Student: The target is nicotinamide-nucleotide amidohydrolase PncC from Bacillota.

Target sequence: MLGVRAETLEKFGAVSEECAREMAEGARSASGATWALSTTGVAGPSGGTPEKPVGLVFIGVAGPNSARAERFQFRGDRDWVRTLACQNALNLLRLELEKP

Starting minibinder: MNEAEEFMEEMMETFVDTLKKKLPKGGKEKVFEALQKLLRNQRDFFKKVEKGEVPGYFFDDGDTFTFAMPIQAPLLDKFKKKLNN

Predicted structure:
Amino acid sequence: MLGVRAETLEKFGAVSEECAREMAEGARSASGATWALSTTGVAGPSGGTPEKPVGLVFIGVAGPNSARAERFQFRGDRDWVRTLACQNALNLLRLELEKP
Amino acid sequence: MNEAEEFMEEMMETFVDTLKKKLPKGGKEKVFEALQKLLRNQRDFFKKVEKGEVPGYFFDDGDTFTFAMPIQAPLLDKFKKKLNN
Repeated sequence: MLGVRAETLEKFGAVSEECAREMAEGARSASGATWALSTTGVAGPSGGTPEKPVGLVFIGVAGPNSARAERFQFRGDRDWVRTLACQNALNLLRLELEKP
Repeated sequence: MNEAEEFMEEMMETFVDTLKKKLPKGGKEKVFEALQKLLRNQRDFFKKVEKGEVPGYFFDDGDTFTFAMPIQAPLLDKFKKKLNN
């Protein structure tokens, strides 16, 4: 999965900051693009746990100098959670592009 | 232009419109309408990514979802232009 390390999936699972960061890095590397975005989350309606509740989404951004991920908690049905994840991913890209 | 590129441009345009529209009342209604349109179109887009028709990765097991996409130069340039308008 896009160069995500097996140790990352075993230790943290797919819905994690670590996985989101590695997915964004992998998409960037595999494509040769300057930037890449990722999301991983629990859209529901089921599948949540106390540790990873429904609506939890990690969103990653990878660029030429670094990669990072950010944690979000969204409300709404699964379609809205995914829509909000995509919109917030574009916001992270914007913030990175605005850095000096 | 293919449907995947059109969706990505629409998504970026909706984001920029949302970002730039602060109070007035008409702005909130327009943002809601645009997000509803994106909601209707996103399922087809993710299916194309899953099938390999669009660069990226998508997986959804019914409970969790993962998605990743490169932002290639032509799309990135369009996004930058929309941000600066």

Tutor: None of these binders has been made or tested, so all structures and binding effects are predictions.

Student: Binder L19, in helix 1, packs against target R94. What does L19Y do?

Tutor: It is predicted to boost binding. Tyrosine still rests on R94 and adds a hydrogen bond to it, probably because the ring can lie along the arginine while offering a polar tip. L19Y enters the parent sequence.

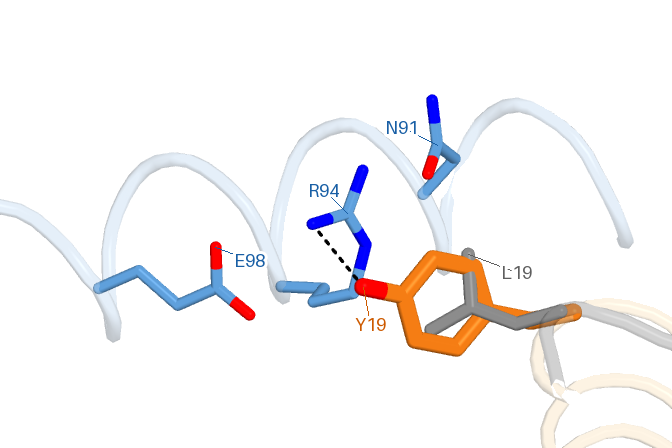
L19Y near target N91, R94 and E98, with the old side chain gray, the new one orange and target residues blue. Each close-up shows one of several predicted models, with close polar atoms joined by dashes; the text goes by what most predictions agree on, which may be fewer bonds.

Student: What about G56Y, at a binder loop glycine with no steady target contact?

Tutor: That variant is expected to be a much weaker binder. Tyrosine makes no lasting contact either, so the interface offers little explanation. The loop may need a backbone shape that glycine adopts easily.

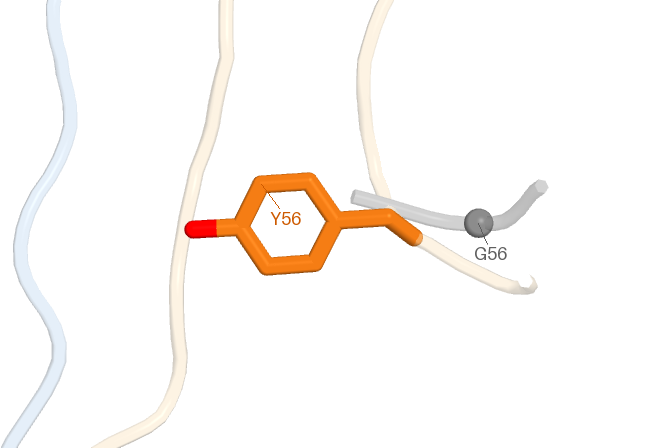
G56Y, with no target residue close enough to draw.

Student: Binder L39 in helix 2 touches target D79 and W80, and L83 in helix 3 touches target R94. How do L39F and L83P fare together?

Tutor: They come out far behind in the prediction. The binder shifts, F39 lands on target C86 and L90, and P83 loses R94. Extra bulk could displace helix 2, or proline could disrupt helix 3; the effects can't be separated.

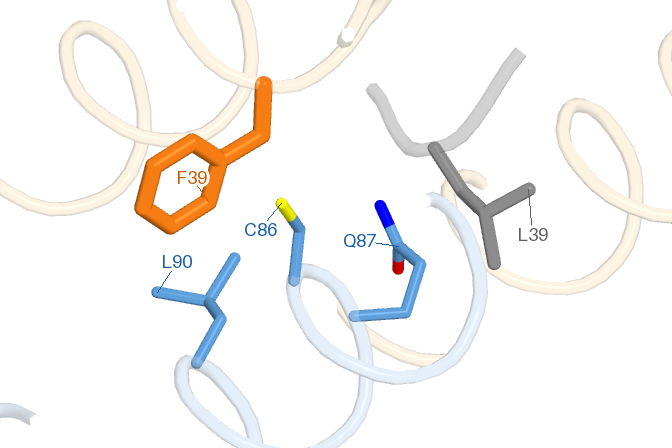
L39F near target C86, Q87 and L90, with the old binder laid onto the new pose.

Student: And L38F? That helix 2 leucine lies against target T83 and Q87.

Tutor: It is predicted to diminish binding. The ring keeps T83 but trades Q87 for C86, while binder M11 loses its backbone hydrogen bond to target Q87. The larger side chain may crowd helix 1.

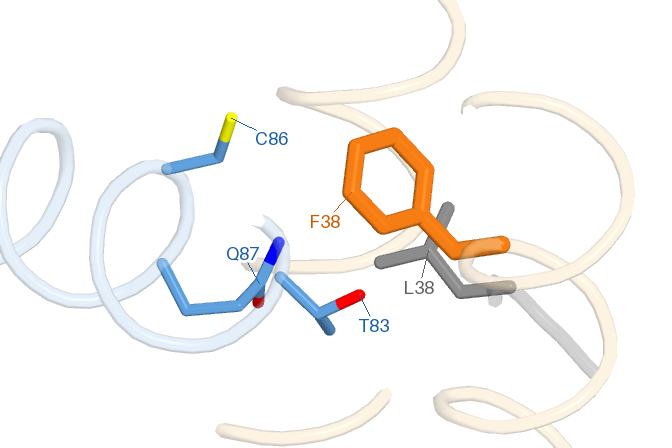
L38F beside target T83, C86 and Q87.

Student: Binder F15 in helix 1 packs on target L90, N91 and R94, with a backbone hydrogen bond to Q87. What happens with F15Y?

Tutor: The prediction puts it behind the parent sequence. Tyrosine keeps those contacts and adds hydrogen bonds to N91 and R94, but binder F7 and M8 lose target C86 and L90. In this background, the new bonds may not repay the lost packing.

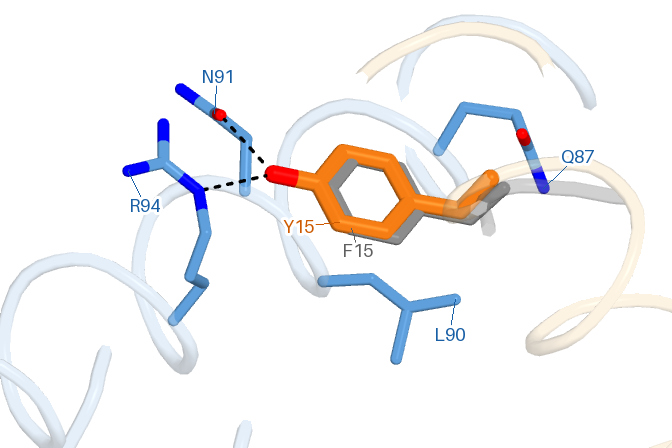
F15Y among target Q87, L90, N91 and R94.

Student: Binder F59, in strand 1, only grazes target L2. Does F59L matter?

Tutor: It is predicted to be neutral. Leucine has no steady target contact, but there was probably little to lose. The parent sequence keeps F59.

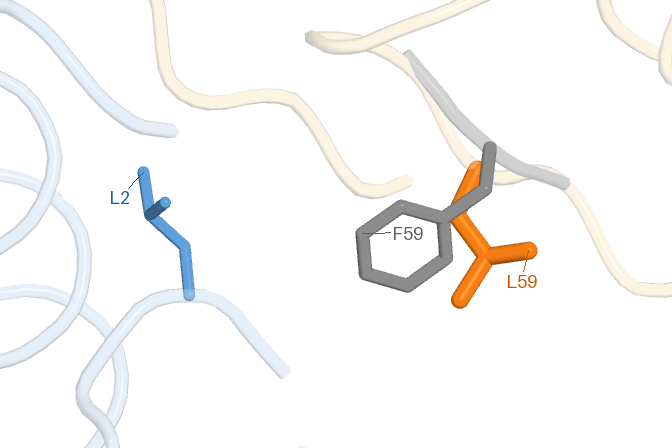
F59L near target L2.

Student: What about F15L, replacing the binder ring that covers target L90, N91 and R94?

Tutor: A weaker binder is expected. Leucine retains L90, N91 and the backbone bond to Q87, but no longer touches R94. Spanning this patch seems to take an aromatic ring.

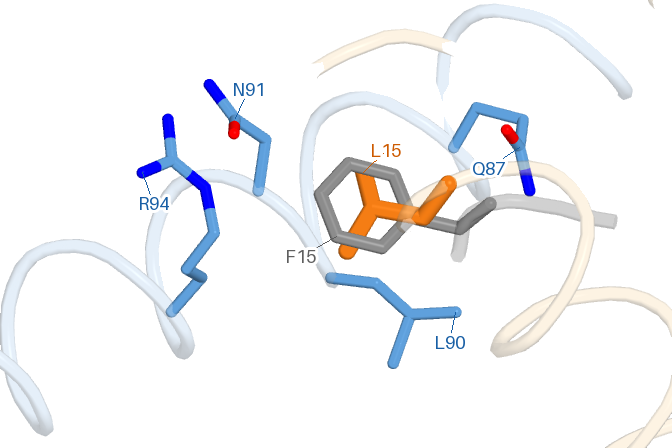
F15L with target Q87, L90, N91 and R94.

Student: Binder T66, in strand 2, touches target M23 and T40 and hydrogen-bonds to T40. How does T66G do?

Tutor: It is predicted to be beneficial and joins the parent sequence. Glycine only brushes target T39 and T40, but binder F59 now packs on target M23. Removing the side chain may make room for that ring, outweighing the lost hydrogen bond.

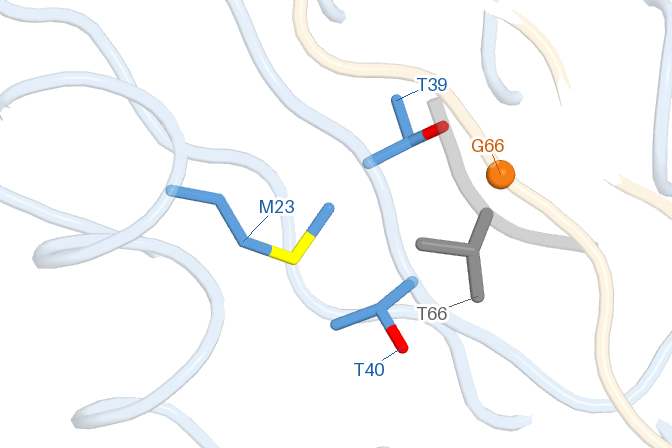
T66G near target M23, T39 and T40.

Student: What of L83E, where the binder's helix 3 leucine rests on target R94?

Tutor: It comes out far behind, and the prediction finds no reliable pose, so new contacts can't be read. Glutamate might seem a natural partner for arginine, but the leucine probably serves as nonpolar packing against R94's long carbon chain.

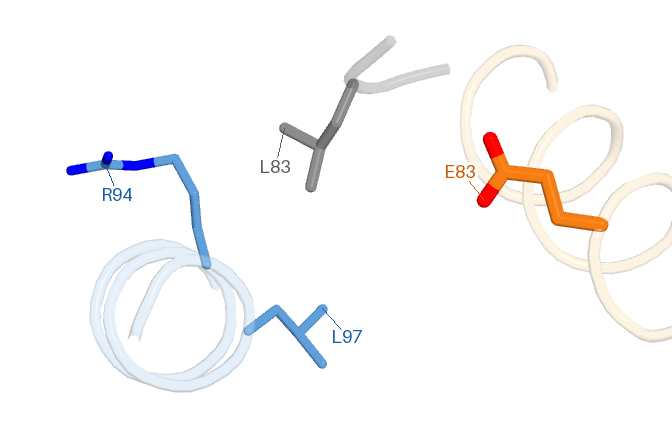
L83E near target R94 and L97, with the variant laid onto the earlier design's pose.

Student: In helix 2, binder L38 now touches target T83, and F46 touches target R82. What do L38M and F46L do together?

Tutor: The pair is predicted to be strongly deleterious. Neither new residue holds a steady contact, and binder E50 loses its salt bridges to target R78 and R82. Helix 2 appears to loosen, though neither substitution can be singled out.

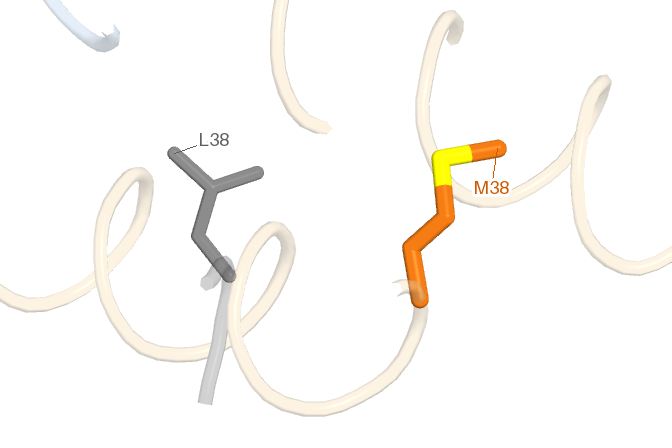
L38M, with the old binder laid onto the new pose and no target residue close enough to draw.

Student: Binder E50 pairs with those arginines, while F79 in helix 3 packs on target L90, L93, R94 and L97. What about E50K with F79Q?

Tutor: Expect a far weaker binder, in a shifted pose. K50 loses the salt bridges, and Q79 just skims target W35, E96 and L97. Positive charge near arginines and a polar group on a greasy patch are both plausible causes.

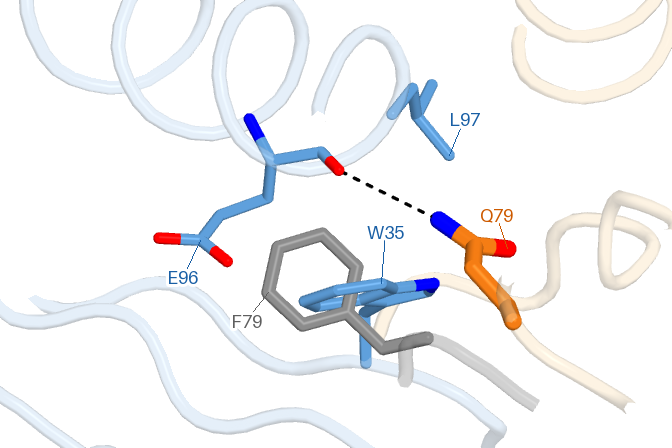
F79Q near target W35, E96 and L97, with the old binder laid onto the new pose.

Student: Binder G56 still has no steady target contact. How does G56Y fare now that the parent sequence carries T66G?

Tutor: It is again predicted to diminish binding sharply. Tyrosine finds no partner, and salt bridges from binder E50 to target R78 and binder D60 to target R82 disappear. A distorted loop could misplace these acids on either side of it.

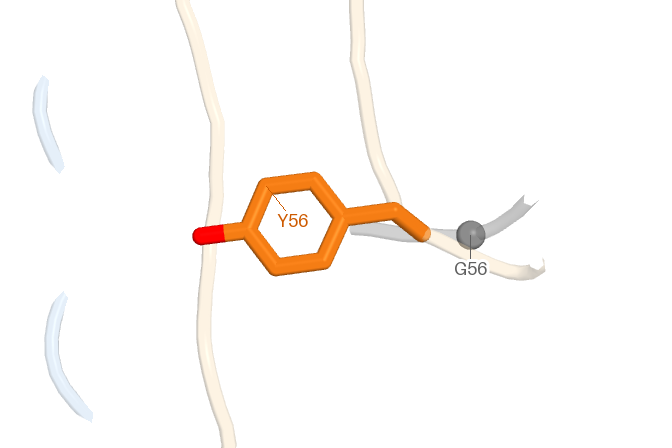
G56Y, with no target residue within drawing range.

Student: Binder L39 touches target D79 and W80, and binder Q42 hydrogen-bonds to target R82, T83 and the D79 backbone. What comes of L39A with Q42V?

Tutor: This variant is expected to be a stronger binder, and both substitutions are carried forward. A39 hardly touches D79 and T83, V42 packs on R82 and T83, and binder F32 regains contact with target W80. Smaller side chains may let helix 2 seat better, but the credit belongs to the pair.

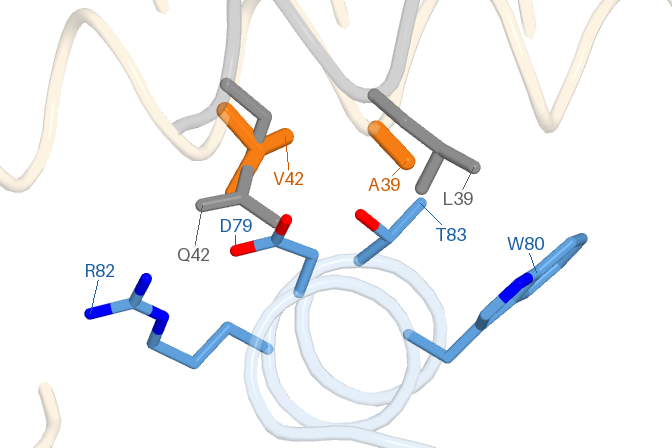
Q42V and L39A beside target D79, W80, R82 and T83.

Student: On this parent sequence, binder F15 still covers target L90, N91 and R94. What does F15Y do here?

Tutor: Predicted binding is about unchanged, and F15 stays. The hydrogen bonds to N91 and R94 form again, this time without the loss of helix 1 packing. They seem to add little, perhaps because water serves those polar groups equally well.

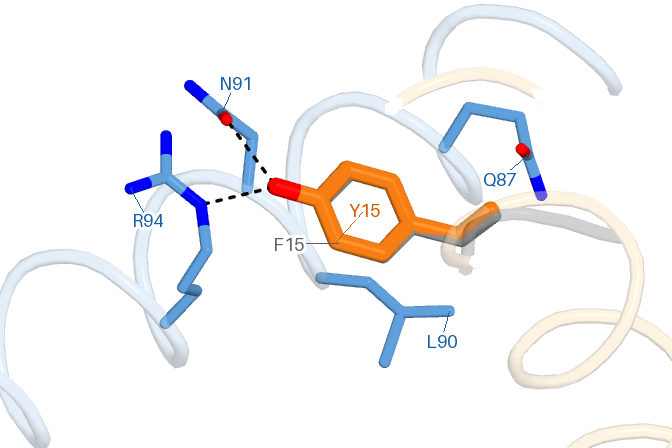
F15Y against target Q87, L90, N91 and R94.

Student: Suppose F15Y, on that same patch, is combined with A39Q, where binder alanine barely reaches target D79 and T83?

Tutor: The combination is predicted to be deleterious. Y15 makes the same bonds, and Q39 packs on target D79 and W80. Since F15Y alone is neutral on this parent sequence, A39Q is the likelier cause, consistent with position 39 favoring a small residue.

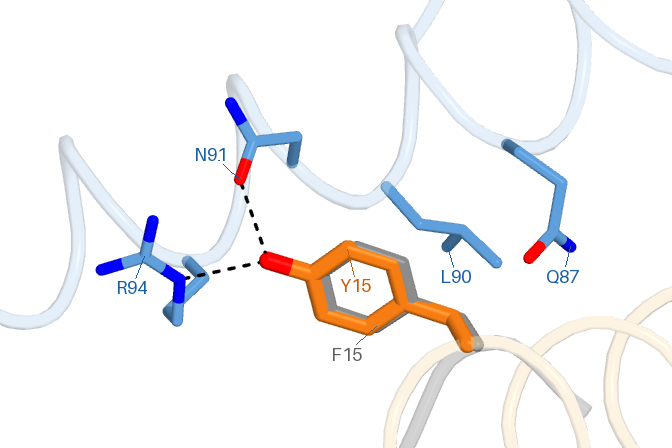
F15Y in this variant, with target Q87, L90, N91 and R94.

Student: Binder F67 in strand 2 packs on target L37, S38 and T39 and pairs its backbone with T39. What about F67M together with G56Y, at the glycine without target contacts?

Tutor: They fall far behind in the prediction. M67 keeps the backbone bonds but loses the packing, and Y56 again has no partner. G56Y alone is predicted to be very damaging, so the cost of F67M is unclear.

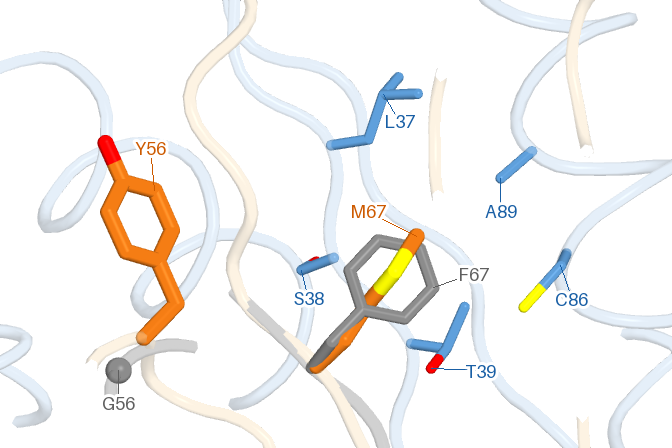
F67M and G56Y, with target L37, S38, T39, C86 and A89.

Student: Binder M11 in helix 1 packs on target C86 and makes a backbone hydrogen bond to Q87. What does M11P do?

Tutor: It is predicted to diminish binding greatly. Proline loses both contacts and only grazes target L90, while binder F15 also loses its bond to target Q87. Lacking a backbone NH, proline probably distorts the helix.

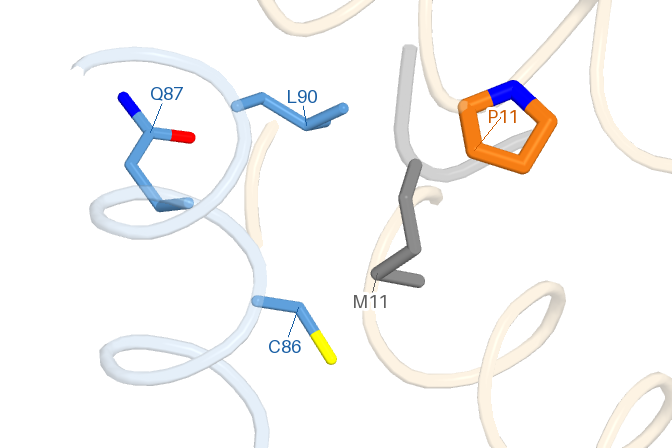
M11P near target C86, Q87 and L90.

Student: Which design is best overall?

Tutor: The one carrying L19Y, L39A, Q42V and T66G. It is expected to be a much stronger binder than the start, and its interface is predicted with confidence.

Final sequence: MNEAEEFMEEMMETFVDTYKKKLPKGGKEKVFEALQKLARNVRDFFKKVEKGEVPGYFFDDGDTFGFAMPIQAPLLDKFKKKLNN

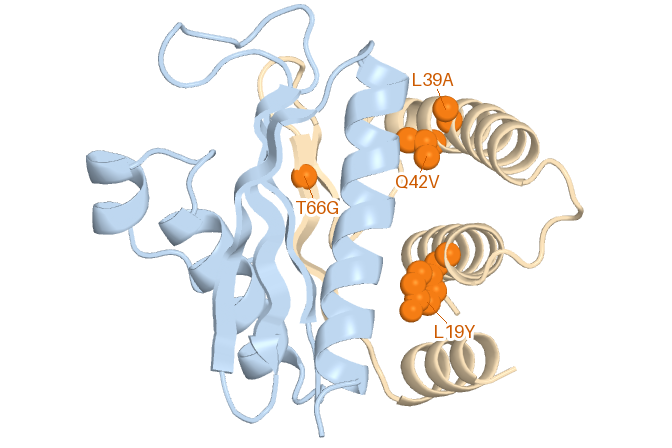
The final complex, with the target pale blue, the binder pale orange and side chains that differ from the start as orange spheres.

Student: So what does this target want from a binder?

Tutor: The predictions favor nonpolar packing along the target helix from C86 to L97, supplied by binder M11, F15, F79 and L83. Position 15 prefers an aromatic ring, and tyrosine at 19 adds a hydrogen bond to target R94.

Near target D79 to T83, they favor small residues at binder 39 and 42, with L38 and F46 retained. The acids at binder 50 and 60 complement target R78 and R82. Binder F65, F67, M69 and I71 pair their backbones with target G41, T39, L37 and W35, while glycine at 66 appears to leave room near target M23.

The predictions argue against proline in the contacting helices, glutamate at 83, extra bulk at 38 or 39, and tyrosine in place of G56, even though that glycine makes no steady contact. They also give no reason to add hydrogen bonds at the expense of packing.